Interviewer: The target is a CxxH/CxxC protein from Halomonas, with this sequence: MRPITLDLDPQGRRILSCACGTIEIARANDWQEFTIEALDHDLARVTCDRCDRQARLGLDVEPSPSPQPTW

The starting design is a 78-residue minibinder: GPFFLHSSPRARKIFDYAVDYLRDEGIKDPEKAAEEAIVNSPEARRIFFETVAASGEEASRLLIELGPLVLKIARALN

How does it sit?

Designer: The structures and binding effects are all computed, not measured. Binder helix 2 runs from Arg10, by target Gly21, through Tyr17 to Asp24, which pairs with target Arg13 and Arg27. Helix 5 lays Ser60, Leu63 and Ile64 across the target's strands, around its Asp7, Ile15 and Ile25.

Interviewer: What does K72E do in the first trial?

Designer: Predicted affinity increases greatly, and this becomes the working design. Neither side chain at this helix 5 position steadily touches the target, so contacts don't explain why reversing the charge helps.

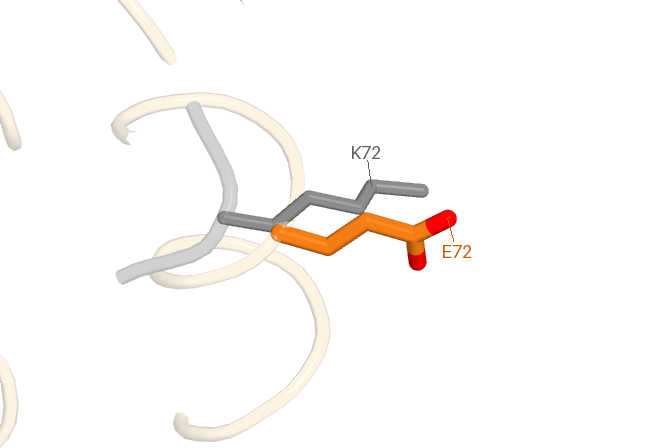
K72E, with no target residue near enough to draw; close-ups show old side chains in gray, new ones in orange and target residues in blue. Each close-up shows one of several predicted models, with close polar atoms joined by dashes; the text goes by what most predictions agree on, which may be fewer bonds.

Interviewer: And K13M/Y21L?

Designer: The predicted effect is strongly negative. On helix 2, Lys13 binds target Glu33 and the backbone of target Ile23, while Tyr21 rests against target Pro10 and Gln11. The mutant cannot be placed reliably, and neither mutation can be blamed alone.

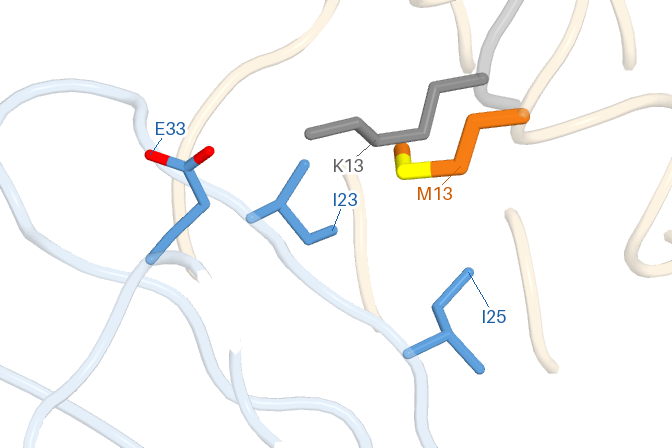
K13M with target Ile23, Ile25 and Glu33.

Interviewer: What about Y17F/D24Q?

Designer: Predicted affinity is about unchanged, so the working design stays. Phe17 lacks the hydroxyl that bonded to target Asp9 but still meets target Ile25. Gln24 gives up the salt bridges to target Arg13 and Arg27, while binder Asp20 picks them up, perhaps compensating.

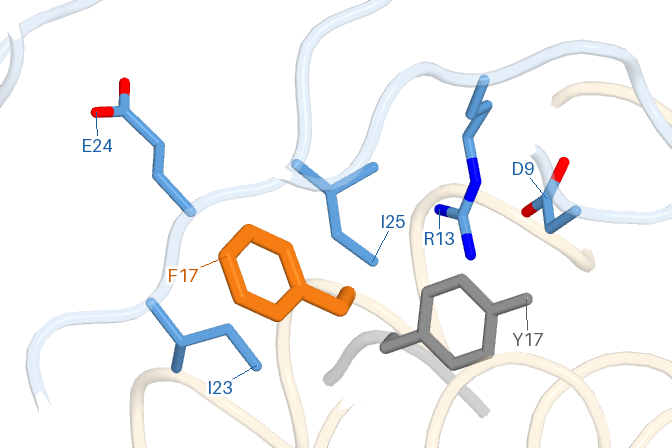
Y17F with target Asp9, Arg13 and Ile25.

Interviewer: How does R10I/Y21N fare?

Designer: It is expected to reduce affinity. Ile10 loses arginine's hydrogen bond to the target's Gly21 backbone, and Asn21 trades contact with target Pro10 and Gln11 for a bond to Arg13. Binder Asp24 also loses its bridge to that arginine, so several causes are possible.

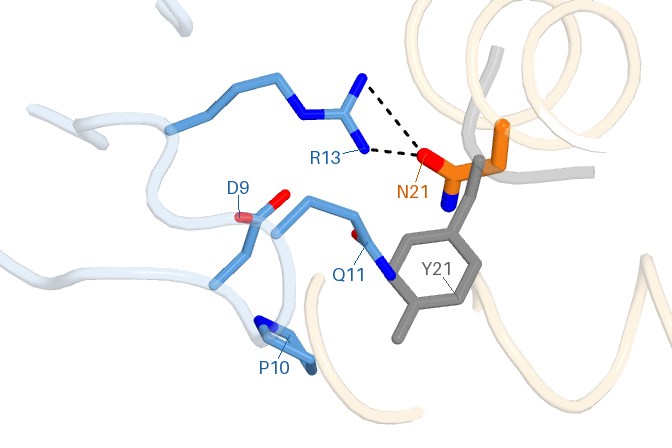
Y21N with target Pro10, Gln11 and Arg13.

Interviewer: What happens with S60K?

Designer: Predicted affinity decreases sharply. Binder Ser60 hydrogen-bonds to target Asp7 and Ser17, whereas the lysine variant has no dependable binding arrangement. A long side chain probably doesn't fit against these strands, even with an opposite charge nearby.

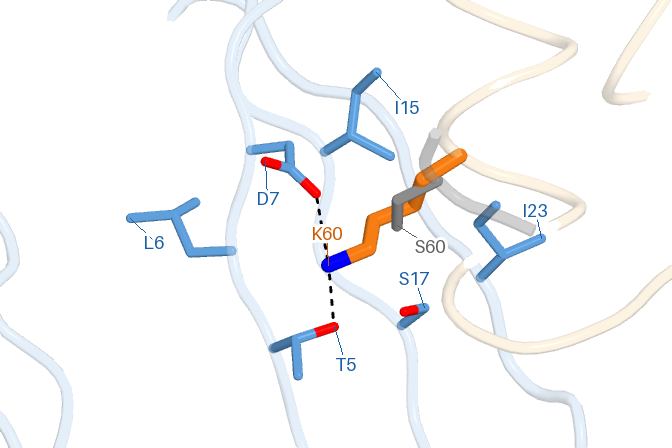
S60K with target Asp7, Ile15 and Ser17.

Interviewer: And D24A?

Designer: The predicted effect is negative. Alanine cannot form salt bridges with target Arg13 and Arg27, and binder Tyr17 also loses its packing against Arg13. This suggests the bridges matter when nothing replaces them.

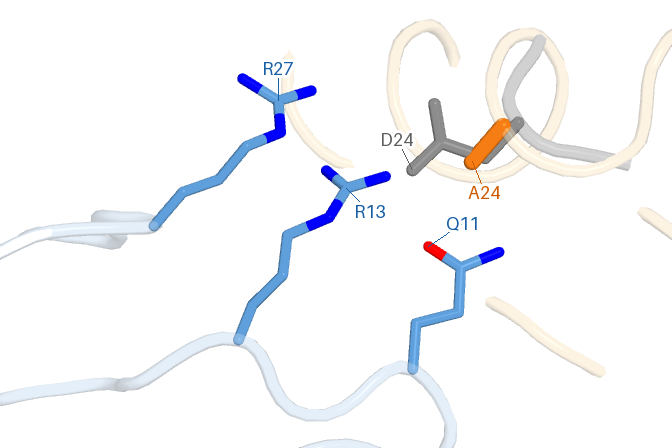
D24A with target Gln11, Arg13 and Arg27.

Interviewer: What does S55A/I73T do?

Designer: It is expected to enhance affinity, and both mutations join the working design. Binder loop residue 55 only grazes target Cys18, Ala19 and Gly21 before and after, and residue 73 on helix 5 makes no lasting contact. The contacts reveal neither the reason nor which mutation matters.

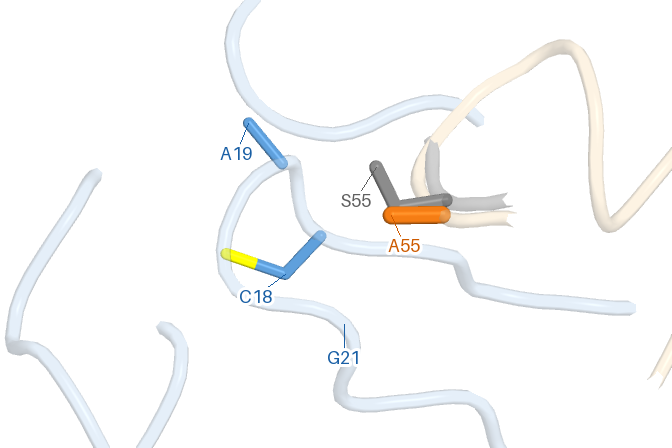
S55A with target Cys18, Ala19 and Gly21.

Interviewer: How about S60D?

Designer: The predicted effect is strongly negative. Asp60 hydrogen-bonds to target Thr5 and Ser17 but puts a negative charge beside target Asp7. Repulsion is a likely cause, and binder Gly56 also loses its backbone bond with target Cys18.

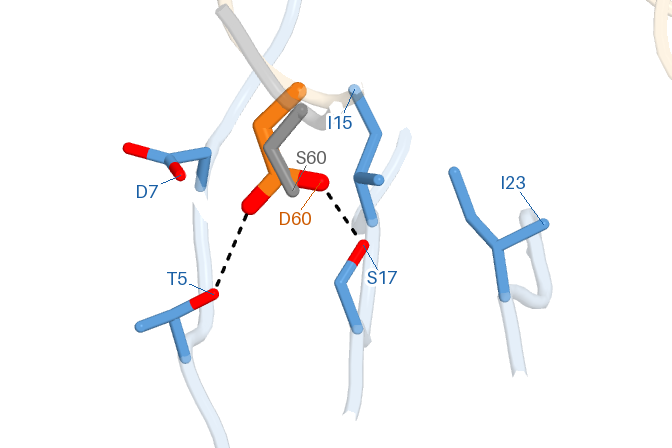
S60D with target Thr5, Asp7 and Ser17.

Interviewer: And the trial of D20Y/D24S?

Designer: Predicted affinity decreases greatly. In the working design, both helix 2 aspartates form salt bridges with target Arg13 and Arg27. Tyrosine and serine still hydrogen-bond to Arg13, but neutral groups seem a poor substitute when both charges go together.

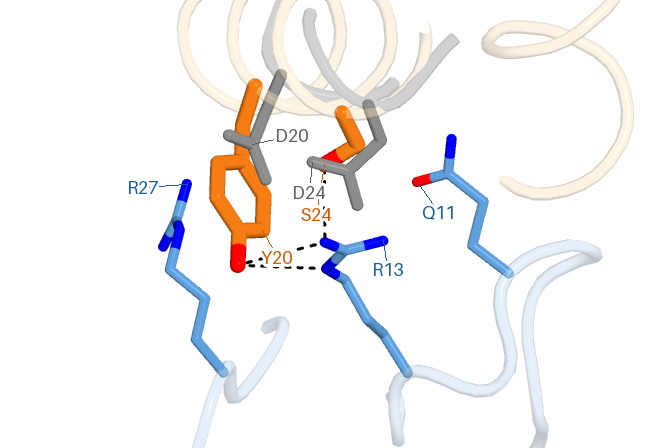
D20Y/D24S with target Gln11, Arg13 and Arg27.

Interviewer: What comes of A11N?

Designer: The predicted effect is roughly neutral, and the mutation isn't kept. Although this position lies on helix 2, neither alanine nor asparagine consistently reaches the target.

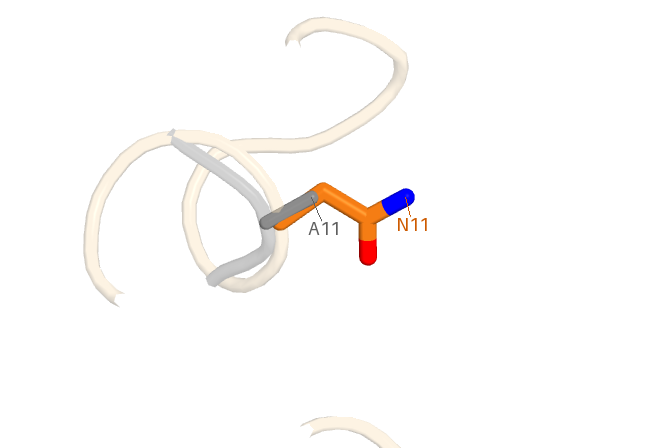
A11N, with no target residue near enough to draw.

Interviewer: What about Y17I?

Designer: It is expected to reduce affinity substantially. Binder Tyr17 hydrogen-bonds to target Asp9 and lies against target Arg13 and Ile25; isoleucine keeps only the Ile25 contact. Since phenylalanine is tolerated alongside D24Q, the broad aromatic ring may matter more than the hydroxyl.

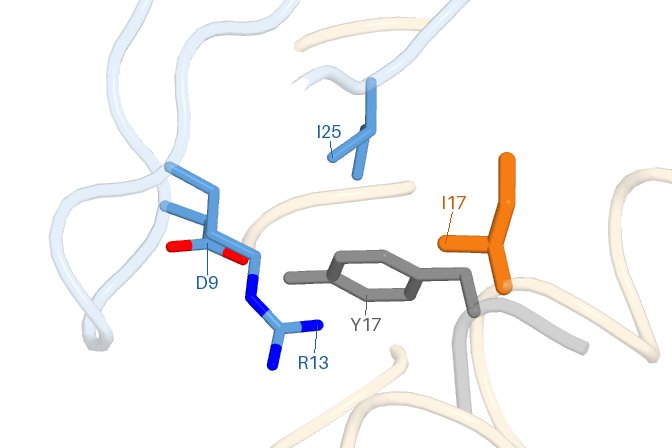
Y17I with target Asp9, Arg13 and Ile25.

Interviewer: How does D20M/L63H fare?

Designer: Predicted affinity decreases steeply. Binder Asp20 pairs with target Arg13 and Arg27, and binder Leu63 covers target Ile15 and Ile25. Removing the charge or putting polar histidine on that greasy patch could each hurt, but the mutant's placement is too uncertain to tell.

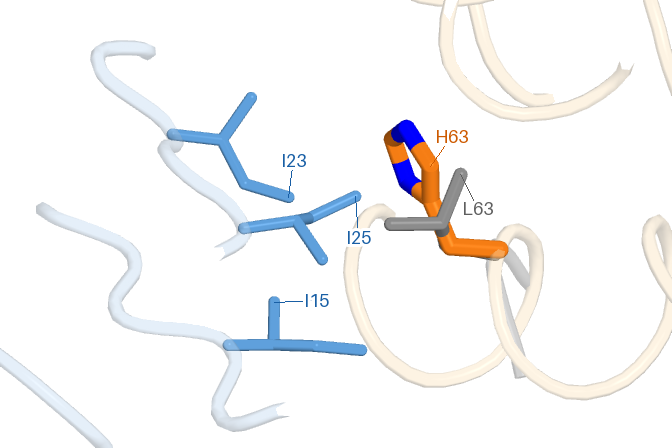
L63H with target Ile15, Ile23 and Ile25.

Interviewer: And A55L/G56Y?

Designer: The predicted effect is strongly negative. In the binder's loop, Leu55 only brushes target Gly21. Tyr56 spreads over the target's N-terminus and its Ser17 to Ala19 stretch, but glycine's backbone bond with target Cys18 is gone. Added bulk may prevent that close approach, though neither mutation is isolated.

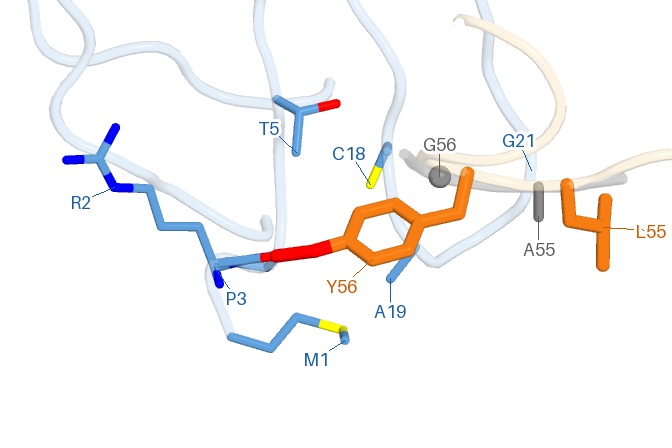
A55L/G56Y with target Met1, Pro3, Cys18 and Gly21.

Interviewer: What does R10N/P68V do?

Designer: It is expected to reduce affinity. Binder Asn10 keeps the bond to the target's Gly21 backbone, and Val68 on helix 5 skims target Pro10 much as proline does. These contacts leave the decline unexplained.

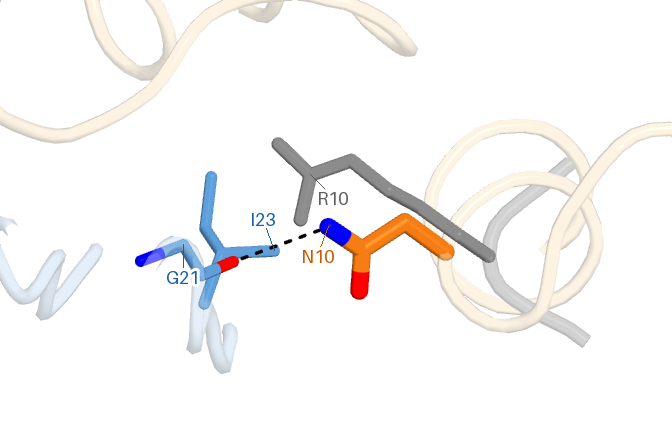
R10N with target Gly21 and Ile23.

Interviewer: How about E25L?

Designer: Predicted affinity decreases greatly. Glu25 on helix 2 hydrogen-bonds to Gln11 in a target loop. Leucine's side chain cannot do so and hardly reaches it, which suggests this spot needs a polar partner.

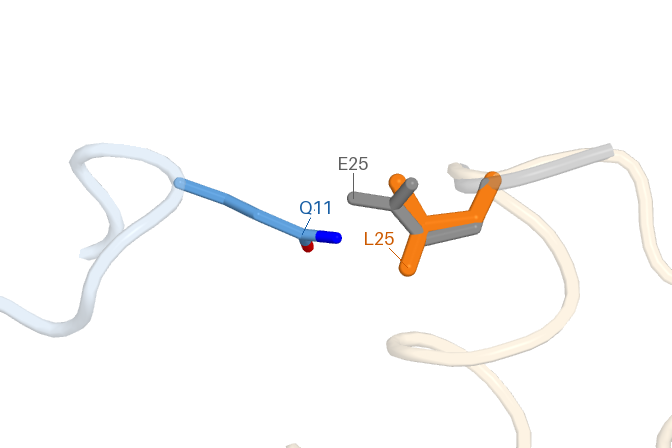
E25L with target Gln11.

Interviewer: What happens with D24N/I64Y?

Designer: The predicted effect is strongly negative. Asn24 bonds to target Gln11 but loses the arginine salt bridges. Tyr64 leaves target Asp7 and Ile15, lying instead along target Leu8, Asp9 and Pro10. Lost charge, displaced hydrophobic packing or both could be responsible.

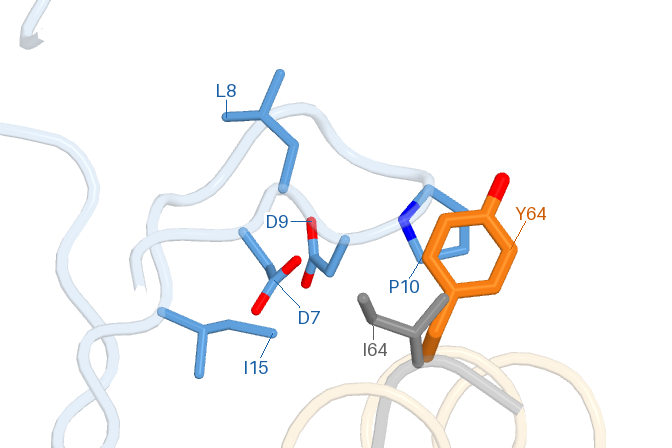
I64Y with target Asp7, Asp9, Pro10 and Ile15.

Interviewer: And R10K/S60A?

Designer: Predicted affinity increases, and both mutations enter the working design. Lys10 keeps the bond to target Gly21. Ala60 loses serine's hydrogen bonds but stays against target Asp7. Meanwhile, binder Ala55 settles onto target Ala19, and binder Gly56 gains a backbone bond to target Ser17. A snugger loop may explain the gain, which can't be assigned to either mutation alone.

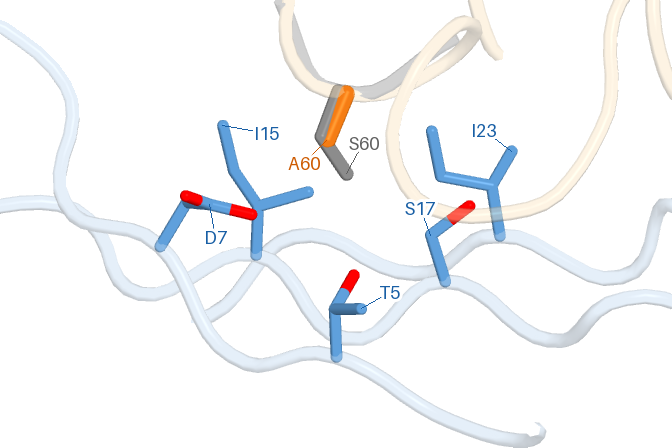
S60A with target Asp7, Ile15 and Ser17.

Interviewer: Which design comes out best overall?

Designer: The one carrying R10K/S55A/S60A/K72E/I73T. Its predicted affinity is far above the starting design's, and its interface is modelled with confidence. Its sequence is: GPFFLHSSPKARKIFDYAVDYLRDEGIKDPEKAAEEAIVNSPEARRIFFETVAAAGEEAARLLIELGPLVLETARALN

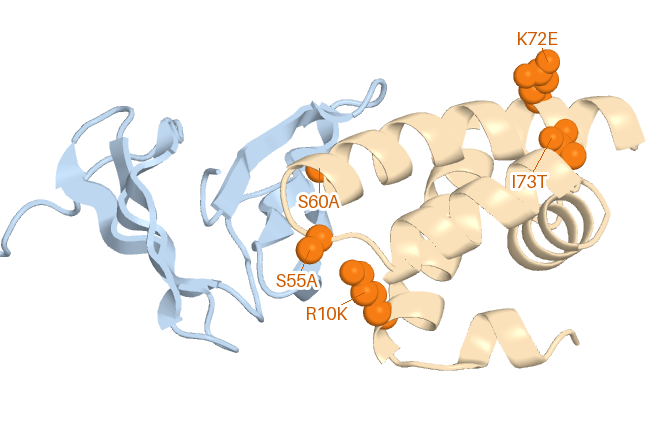
The final complex, with the target in pale blue, the binder in pale orange and side chains that differ from the start as orange spheres.

Interviewer: So what does this target want from a binder?

Designer: On helix 2, the predictions favor an aromatic ring at 17 against target Ile25, acidic residues at 20 and 24 facing target Arg13 and Arg27, and glutamate at 25 for target Gln11. They also favor keeping Lys13, Tyr21 and a lysine or arginine at 10, although that evidence comes only from paired mutations.

On helix 5, they favor a small, uncharged residue at 60 and, less certainly, aliphatic residues at 63 and 64 over target Ile15. In the preceding loop, Gly56 appears to let the binder's backbone meet target Cys18. Away from the interface, they prefer glutamate to lysine at 72.

The changes to avoid, by these predictions, are length or charge at binder position 60, bulk in that loop, isoleucine in place of the ring at 17, and stripping away the acids on helix 2. Touching more of the target is not enough to raise predicted affinity, so it is worth checking what each new contact displaces.